# A nanobody against an HTH crp-type domain-containing protein

The surface covered by the nanobody on this HTH crp-type domain-containing protein comprised a helix with both polar and nonpolar side chains, an adjoining hydrophobic patch and the loops at their rim. All structures and outcomes described here were computed rather than measured, and real binding may differ.

Target sequence: MDMPNLNSEPKLIANQLWGAMPHRVRQRLAPFLKRVPLTSGTELTEAGKKCCFVYFPTHGQVTIFYVMSPKYEVVIASVGKEGIVGACTLVEGPVFKLRSLVNVSGSAYRLPSSLLKTELVQNTQLQSVFLSYLHQRMLDASQMALCNRFHTIEQQLSRFLLSVSTAAPAQHIFLTQELIAKNLGVRREGVTLAASKLQRLGVICYHRGHIHILNREHLSQCACECDFDASLPI

Starting nanobody: QVQLQESGGGLVQAGGSLRLSCAASGSTFSIDDVGWYRQAPGKQRELVAVIVDEEAMYADSVKGRFTISRDNAKNTVYLQMDSLRPEDTAVYYCNANSSRSLWGVYWGQGTQVTVSS

Co-folded model of the target and the binder:
């Protein structure tokens, strides 16, 4: 028998983690979802600030940073329609060392984390969904660490732009070189040089933060092997 | 450990009002969110209202009729139920969430609300 909550489900089909959750859990939680915009350059969560919500992106892309000190942070995840922002609130208090920055504009559904946690503690199928998701996040973070250790900035930038273009269906990418540098964990000057090289090769066109991918196949050839799984591992 | 005790349930005629209280005791300093659920006979438990960071949220079926509030000094959460209908008949459960523990989800024993036509 099908769901009485049809208007919620078409929008949330675009989030793979939500869609992998048990049907009855989705029915109970869907009335408490709130649609919120994701605006490139803004923060959904700030390190050291209270956050009581999780977010399920439907399109767009959010970067998650672990903040080691006011001047030092590292990217640990890139989250789009396959995942969830704010998952640490399920096991930690509402104040934590993570911050979330929107890279690609889009939309998400916001949910009080306590409602999801209440479902998690009493549903082993839901626990399996989230354990699988978190395991994949750990593998992705490990691959990012290897990428930073062993690949050139040009390779990393190419991989990053492919990831962003997948989240941005119109191929209109607006990202400053400073924001790109934060996403890659490198200095802005290195991003400038790498972007210039890709532009010389005719792979991208970069102007005032606007990036156009001119040859996606060539961009893929410039990328390192560290392309992350686009599909949800559930 | 957190313990929750509901009170204020009872029998009321349709159109009437009740106020439920949920007193929290134990390690209550770690409670972040509080809410009310209900379970009618033969049905699954459903969320009625929740306070998250001072924002109250309600199920559509109770909006405009029910009000959730919290007194942090007394570690007590309230559910004011107005314009009661027979379909509001259920056992009402208090729920609290703690950020300090993975298993920090706590339930009260429930209080019966019966709304007669």
């Amino acid at each position: 028998m099908d769901m009485p909550n049809l208007n919620s489900e078409p929008k949330l089909i675009a989030n793979q983690l939500w869609g992998a959750m048990p049907h009855r859990v989705r029915q109970r939680l869907a009335p408490f979802l709130k649609r919120v915009p994701l605006t490139s350059g803004t923060e959904l969560t700030e390190a050291g600030k209270k956050c009581c919500f999780v977010y399920f992106p439907t399109h767009g892309q959010v970067t998650i940073f672990y903040v080691m000190s006011p001047k030092y942070e590292v990217v640990i995840a890139s989250v789009g329609k396959e995942g969830i922002v704010g998952a640490c609130t399920l096991v930690e208090g509402p104040v934590f060392k993570l911050r979330s920055l929107v890279n690609v504009s889009g939309s998400a559904y916001r949910l009080p984390s306590s409602l999801l946690k209440t479902e998690l503690v009493q549903n082993t199928q839901l626990q399996s969904v989230f354990l699988s998701y978190l395991h994949q996040r750990m593998l992705d973070a490990s691959q990012m660490a290897l990428c930073n250790r062993f690949h050139t900035i040009e390779q990393q930038l190419s991989r990053f732009l492919l990831s962003v273009s997948t989240a941005a269906p119109a191929q209109h990418i607006f990202l400053t070189q400073e924001l790109i540098a934060k996403n890659l964990g490198v200095r802005r000057e290195g991003v400038t040089l790498a972007a210039s090289k890709l532009q010389r090769l005719g792979v991208i066109c970069y102007h005032r933060g606007h990036i156009h991918i001119l040859n996606r196949e060539h961009l893929s050839q410039c990328a390192c092997e560290c392309d992350f799984d686009a599909s949800l591992p559930i | 450990q957190v313990q929750l005790q509901e009170s204020g349930g009872g029998l009321v005629q349709a159109g009437g009002s009740l106020r439920l209280s949920c007193a929290a005791s134990g390690s209550t300093f770690s409670i972040d969110d509080v809410g009310w659920y209900r379970q009618a006979p033969g049905k699954q438990r459903e969320l009625v209202a929740v306070i998250v960071d001072e924002e109250a949220m309600y199920a559509d079926s109770v909006k405009g009729r029910f009000t959730i509030s919290r007194d942090n000094a007394k570690n007590t959460v309230y559910l004011q139920m107005d314009s009661l209908r027979p379909e509001d008949t259920a056992v009402y459960y208090c729920n609290a969430n703690s950020s300090r523990s993975l298993w920090g989800v706590y339930w009260g024993q429930g209080t019966q609300v019966t709304v007669s036509s």

Residues are numbered sequentially along each chain, not by an antibody scheme. In each round, a script made replacements in the parent, the best design up to that point.

## CDR2 and the hydrophobic patch

Round 1 introduced D32L/M57F. Binder D32 had rested against target P94, and binder M57 against target F32 and P112. With these replacements, predicted binding was greatly weakened, and the nanobody could not be placed reliably. A rigid ring may have fitted less well than flexible methionine, although D32L could equally have been responsible.

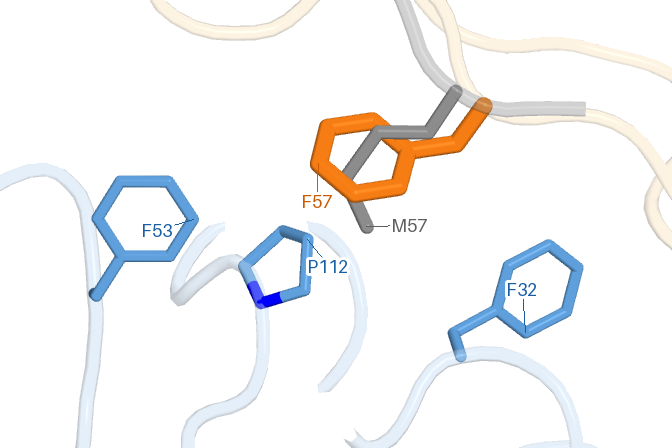
M57F beside target F32, F53 and P112, with the old side chain in gray, the new one in orange and target residues in blue. Here and below, any dashes link polar atoms that lie close in one sampled model; the text goes by what most predictions agree on, which may be fewer bonds.

Round 2 made V52L/S99R/S101Q. Binder V52 had lain against target C52, F53 and P112, while both CDR3 serines only grazed the target. The variant was modelled as a compromised binder. L52 lost target C52, R99 pressed against target K50, and binder N97 lost its hydrogen bond to target T118. Repulsion between the two positive charges and looser packing were both plausible causes.

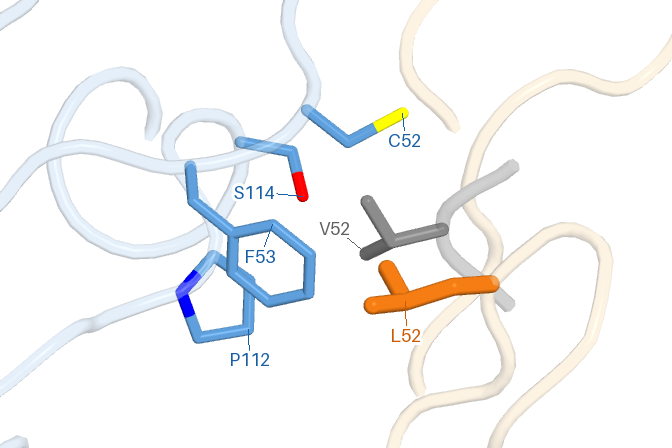
V52L with target C52, F53, P112 and S114.

Round 3 combined V50T/V52I, changing the valine that touched target L115 and the one on target C52, F53 and P112. Predicted recognition was far poorer, with no dependable binding geometry. Threonine brings a hydroxyl to a nonpolar contact and isoleucine adds bulk, and either might have disturbed a close fit.

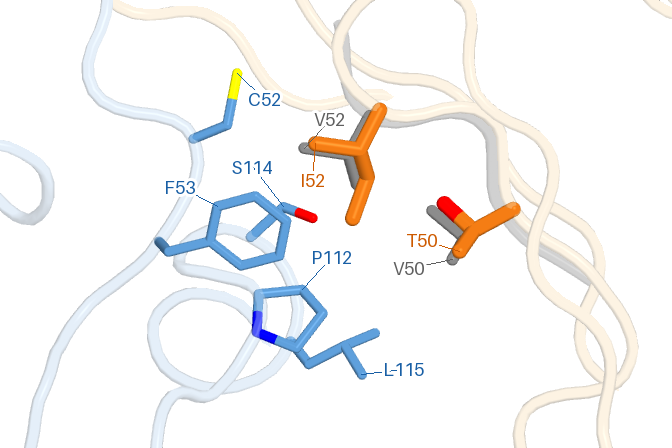
V50T/V52I with target C52, F53, P112 and L115.

Round 4 tested V50Q/Y58H. Binder V50 had met target L115, whereas Y58 only brushed target F32. The computed call was far worse, and the nanobody's position was uncertain. A long polar amide probably suited the target leucine poorly, but its effect was not separated from that of Y58H.

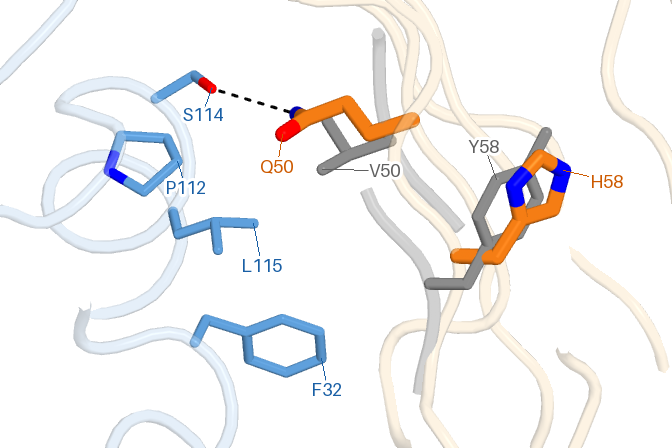
V50Q/Y58H with target F32, P112 and L115.

## The helix face and its border with the patch

Round 5 brought N97I/S101E/V105K into CDR3. N97 had touched target S114 and hydrogen-bonded to T118, S101 had skimmed target K117, and V105 had covered target K117, T118 and V121. Once these were introduced, expected binding was sharply weakened, and no credible complex emerged. Isoleucine cannot make the side-chain hydrogen bond, and the new lysine may have been repelled by target K117.

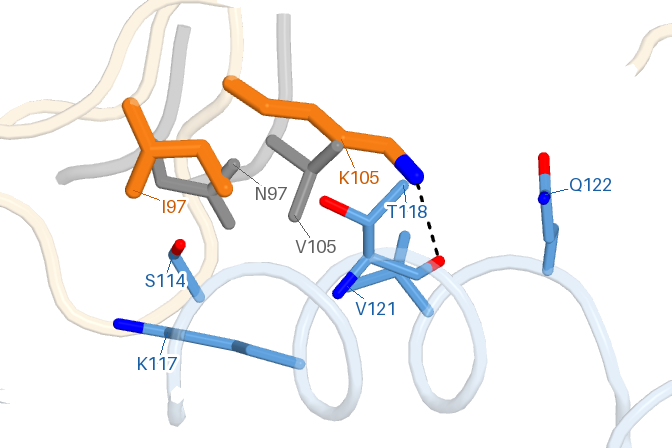
N97I/V105K with target S114, K117, T118 and V121.

Round 6 paired V52M/N95G, altering the valine on target C52, F53 and P112 and an asparagine at the fringe of target T118. The variant was predicted to be severely compromised, and its contacts could not be assigned. Methionine may have been too long for the site, or glycine may have loosened the base of CDR3.

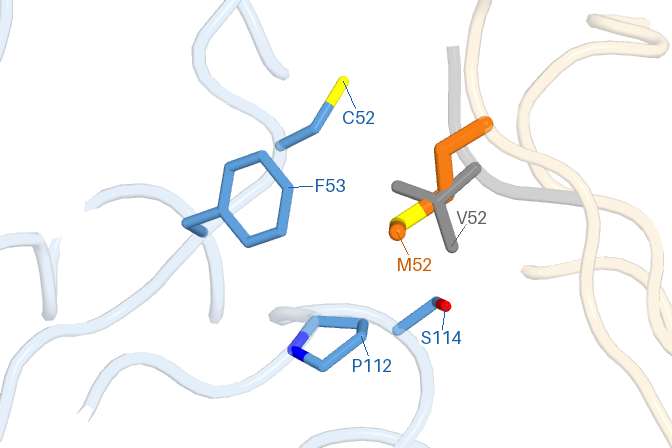
V52M with target C52, F53 and P112.

Round 7 made V50I/N95T/V105W. V50 had contacted target L115, N95 had scarcely reached target T118, and V105 had sat on target K117, T118 and V121. Modelled recognition was much poorer, without a trustworthy placement. Both valine sites stayed hydrophobic but grew, so crowding was one possible explanation.

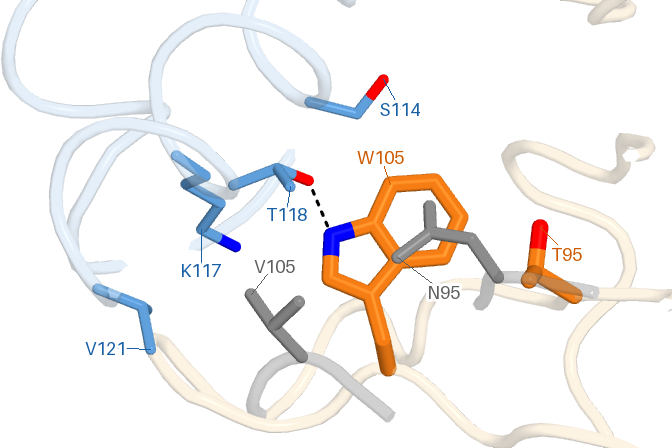
N95T/V105W with target K117, T118 and V121.

Round 8 introduced V50W/M57W, replacing the valine on target L115 and the methionine on target F32 and P112. The prediction was far worse and left the bound arrangement unresolved. Two indole rings probably needed more room than the patch offered. The starting design remained the parent.

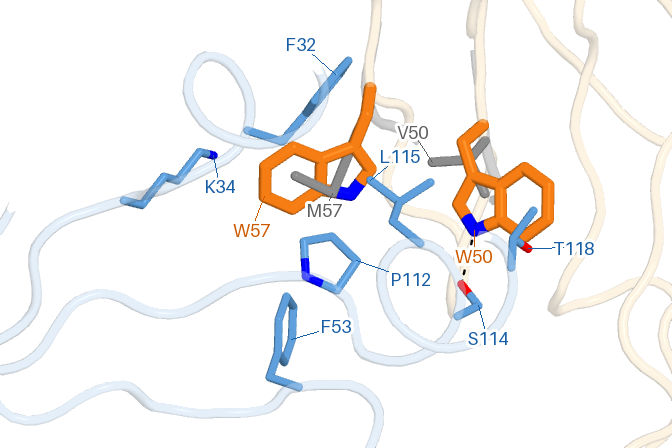
V50W/M57W with target F32, F53, P112 and L115.

## The CDR3 loop and the flanks of the site

Round 9 tested S101G/W103V. Binder S101 had made only glancing contact with target K117, and W103 had leaned on target V121. With these in place, predicted binding improved, and the variant became the parent.

G101 formed a backbone-to-backbone hydrogen bond with target V91. V103 made no lasting contact, but binder L102 now reached target V121. Binder N97 lost its hydrogen bond to target T118, and V105 its packing there. Glycine's flexibility and the removal of a bulky ring may together have let the loop settle differently, though neither replacement was tested alone.

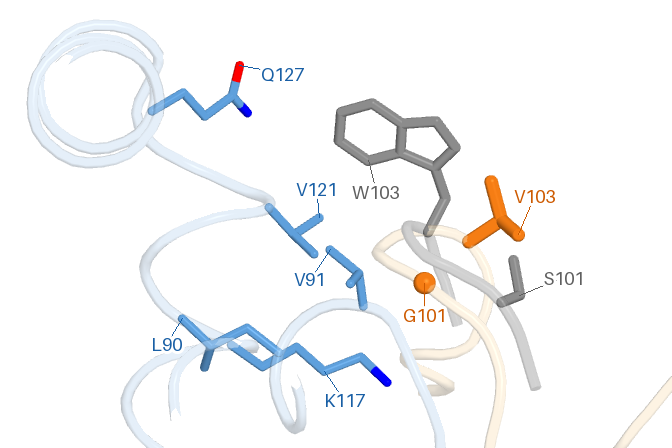
S101G/W103V with target V91, K117 and V121.

Round 10 made D32W/Y58L/V105D. In the new parent, D32 formed a salt bridge with target K50, Y58 lightly touched target F32, and V105 lay on target K117 and V121. The variant was computed to be a greatly compromised binder with no well-defined position. Removing the salt bridge and putting a carboxylate into a nonpolar contact were both likely costs.

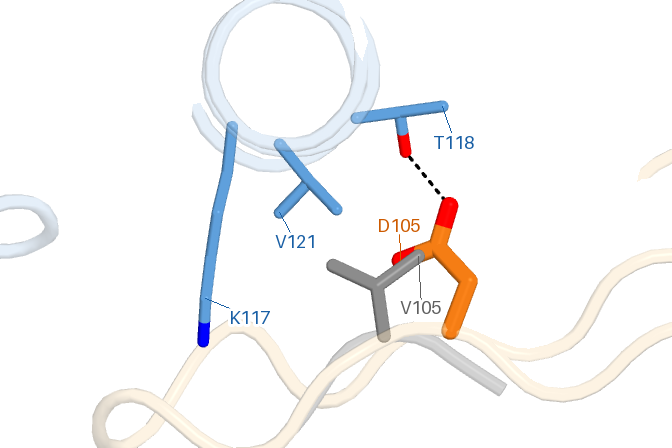
V105D with target K117, T118 and V121.

Round 11 combined N97D/L102D. N97 had rested on target S114, and L102 among target K117, L120 and V121. Expected recognition was far poorer, and the complex was too uncertain to interpret. Despite the nearby lysine, the cost of stripping water from two aspartates may have outweighed any attraction, especially where leucine had been.

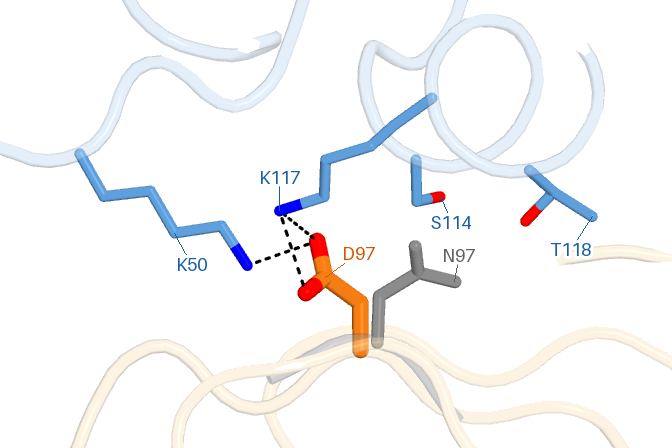
N97D with target S114, K117 and T118.

Round 12 introduced Y58I/G104Y. Y58 had been marginal to target F32, and G104 had no persistent partner. The computed call was far worse. Both new residues stayed just as peripheral, while binder N95 and N97 gained hydrogen bonds to target T118 and the S114 backbone, respectively. The contacts did not explain the decline.

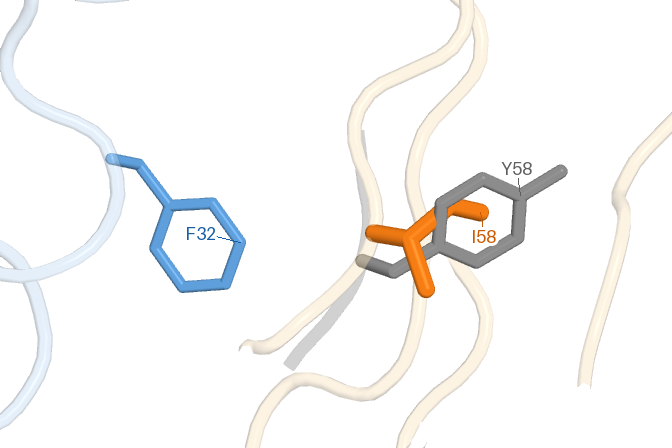
Y58I with target F32.

## Polar contacts along the helix and rim

Round 13 paired M57A/N97H. M57 had spanned target F32 and P112, and N97 had touched target S114. When these entered the parent, predicted binding was greatly weakened. H97 lay against target S114 and K117 and hydrogen-bonded to the S114 backbone and T118, and binder N95 also bonded to target T118. However, A57 kept only target F32, binder D33 lost its packing on target S114, and framework Q44 lost its hydrogen bond to target R28. Reduced coverage of the patch may have outweighed the new bonds.

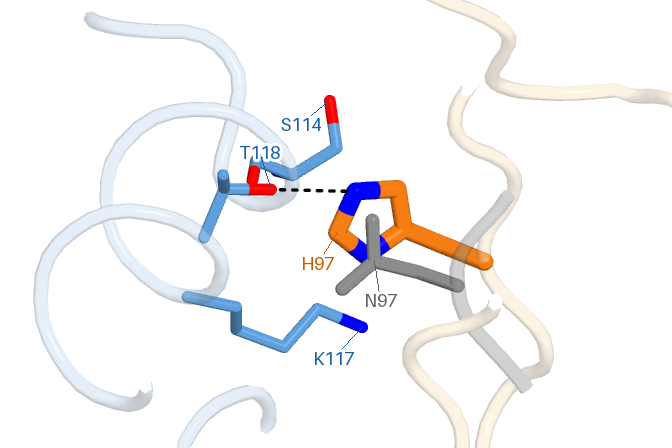
N97H with target S114, K117 and T118.

Round 14 made D53R/N97H/S99D. Binder D53 had contacted target C52, N97 had met target S114, and S99 had skirted target V91, E92 and G93. The variant was modelled as an improved binder and became the parent.

R53 and D99 kept their predecessors' contacts, while H97 again packed against target S114 and K117 and bonded to the S114 backbone and T118. The histidine was a plausible contributor, though the charge changes may also have mattered. Its presence here suggested that M57A had been the liability in round 13.

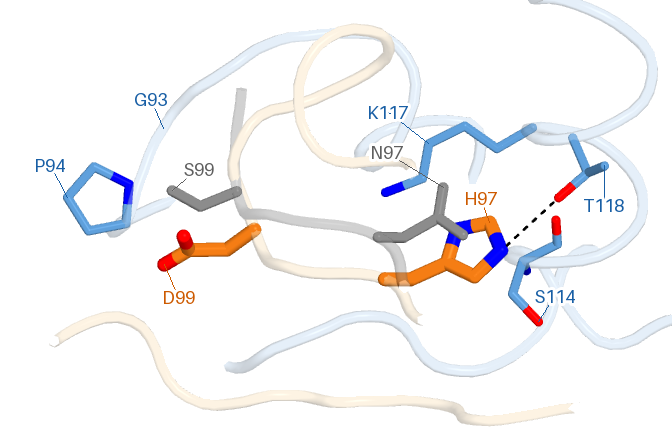
N97H/S99D with target G93, S114, K117 and T118.

Round 15 tested S30A/D33N/R100W. Binder S30 had hydrogen-bonded to target K50 and D33 to target S114, while R100 formed a salt bridge with target E92. Predicted recognition was much poorer. These interactions all vanished, although N33 still touched target S114. Binder V50 gained contact with target F32, R53 bonded to the backbone of target K50, and D99 formed a salt bridge with that lysine, apparently without making up for the losses.

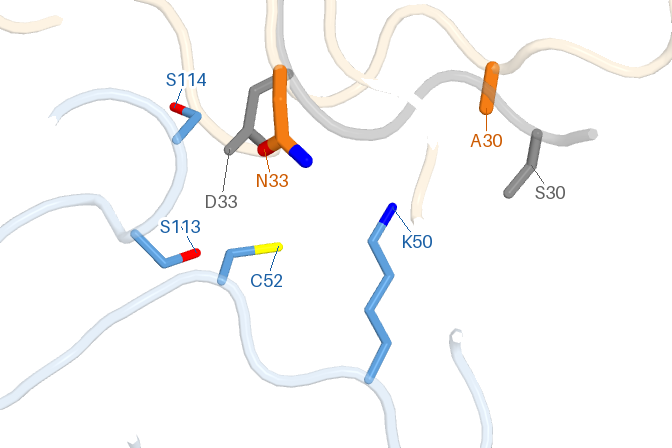
S30A/D33N with target K50 and S114.

Round 16 introduced F29S/D33S in CDR1. F29 had no stable contact, whereas D33 both touched and hydrogen-bonded to target S114. The computed call was essentially no difference, and the parent was retained. S33 kept the hydrogen bond, suggesting that a negative charge was dispensable there. Elsewhere, binder D32 gained contact with target C52 and R53 bonded to the target K50 backbone, while V105 lost target K117.

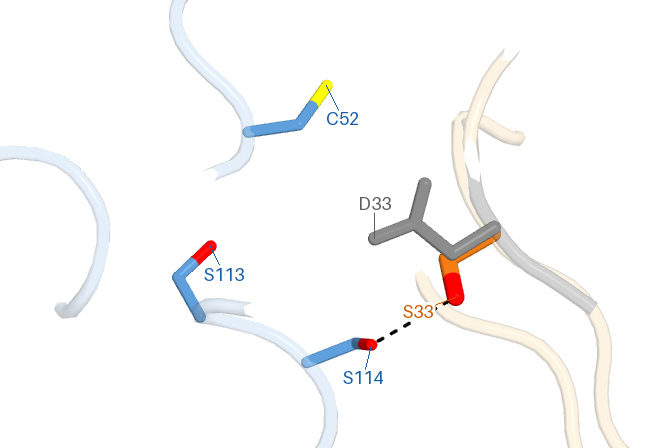
D33S with target C52, S113 and S114.

## The whole interface

The best design came from round 14 and carried D53R/N97H/S99D/S101G/W103V. It was predicted to bind far better than the starting nanobody, with moderate confidence in the modelled interface.

Final nanobody: QVQLQESGGGLVQAGGSLRLSCAASGSTFSIDDVGWYRQAPGKQRELVAVIVREEAMYADSVKGRFTISRDNAKNTVYLQMDSLRPEDTAVYYCNAHSDRGLVGVYWGQGTQVTVSS

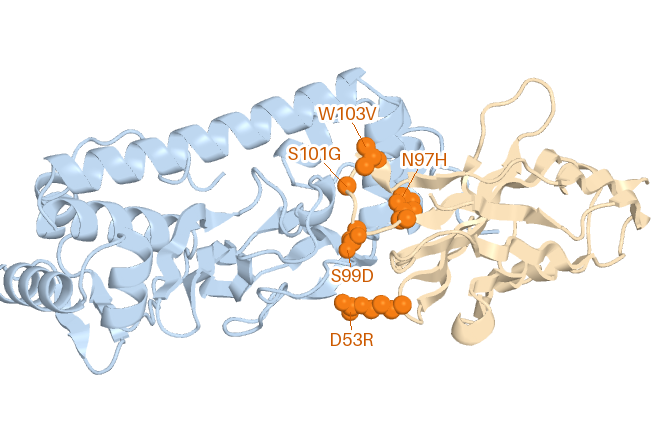
The final complex, with the target in pale blue, the nanobody in pale orange and side chains that differ from the start as orange spheres.

On the hydrophobic patch, the predictions favored nonpolar side chains of moderate size: binder L47 and V50 on target L115, V52 on target C52, F53 and P112, and M57 across target F32, F53 and P112. Along the helix, they favored aliphatic L102 and V105 against target K117 and V121, with framework W107 on target T118. Hydrogen bonds completed this face, from aspartate or serine at binder position 33 to target S114, and from H97 to target S114 and T118. At the rim, the favored design held target K50 with S30 and D32, paired R100 with target E92, and had small residues at binder positions 101 and 103.

The predictions disfavored variants with larger or more polar residues in place of binder V50, V52 or V105, rings or alanine in place of M57, or a charge in place of L102. They also went against variants that set a positive charge beside target K50 or removed the rim's salt bridges. Because every round changed several residues, these preferences describe combinations more securely than any single replacement.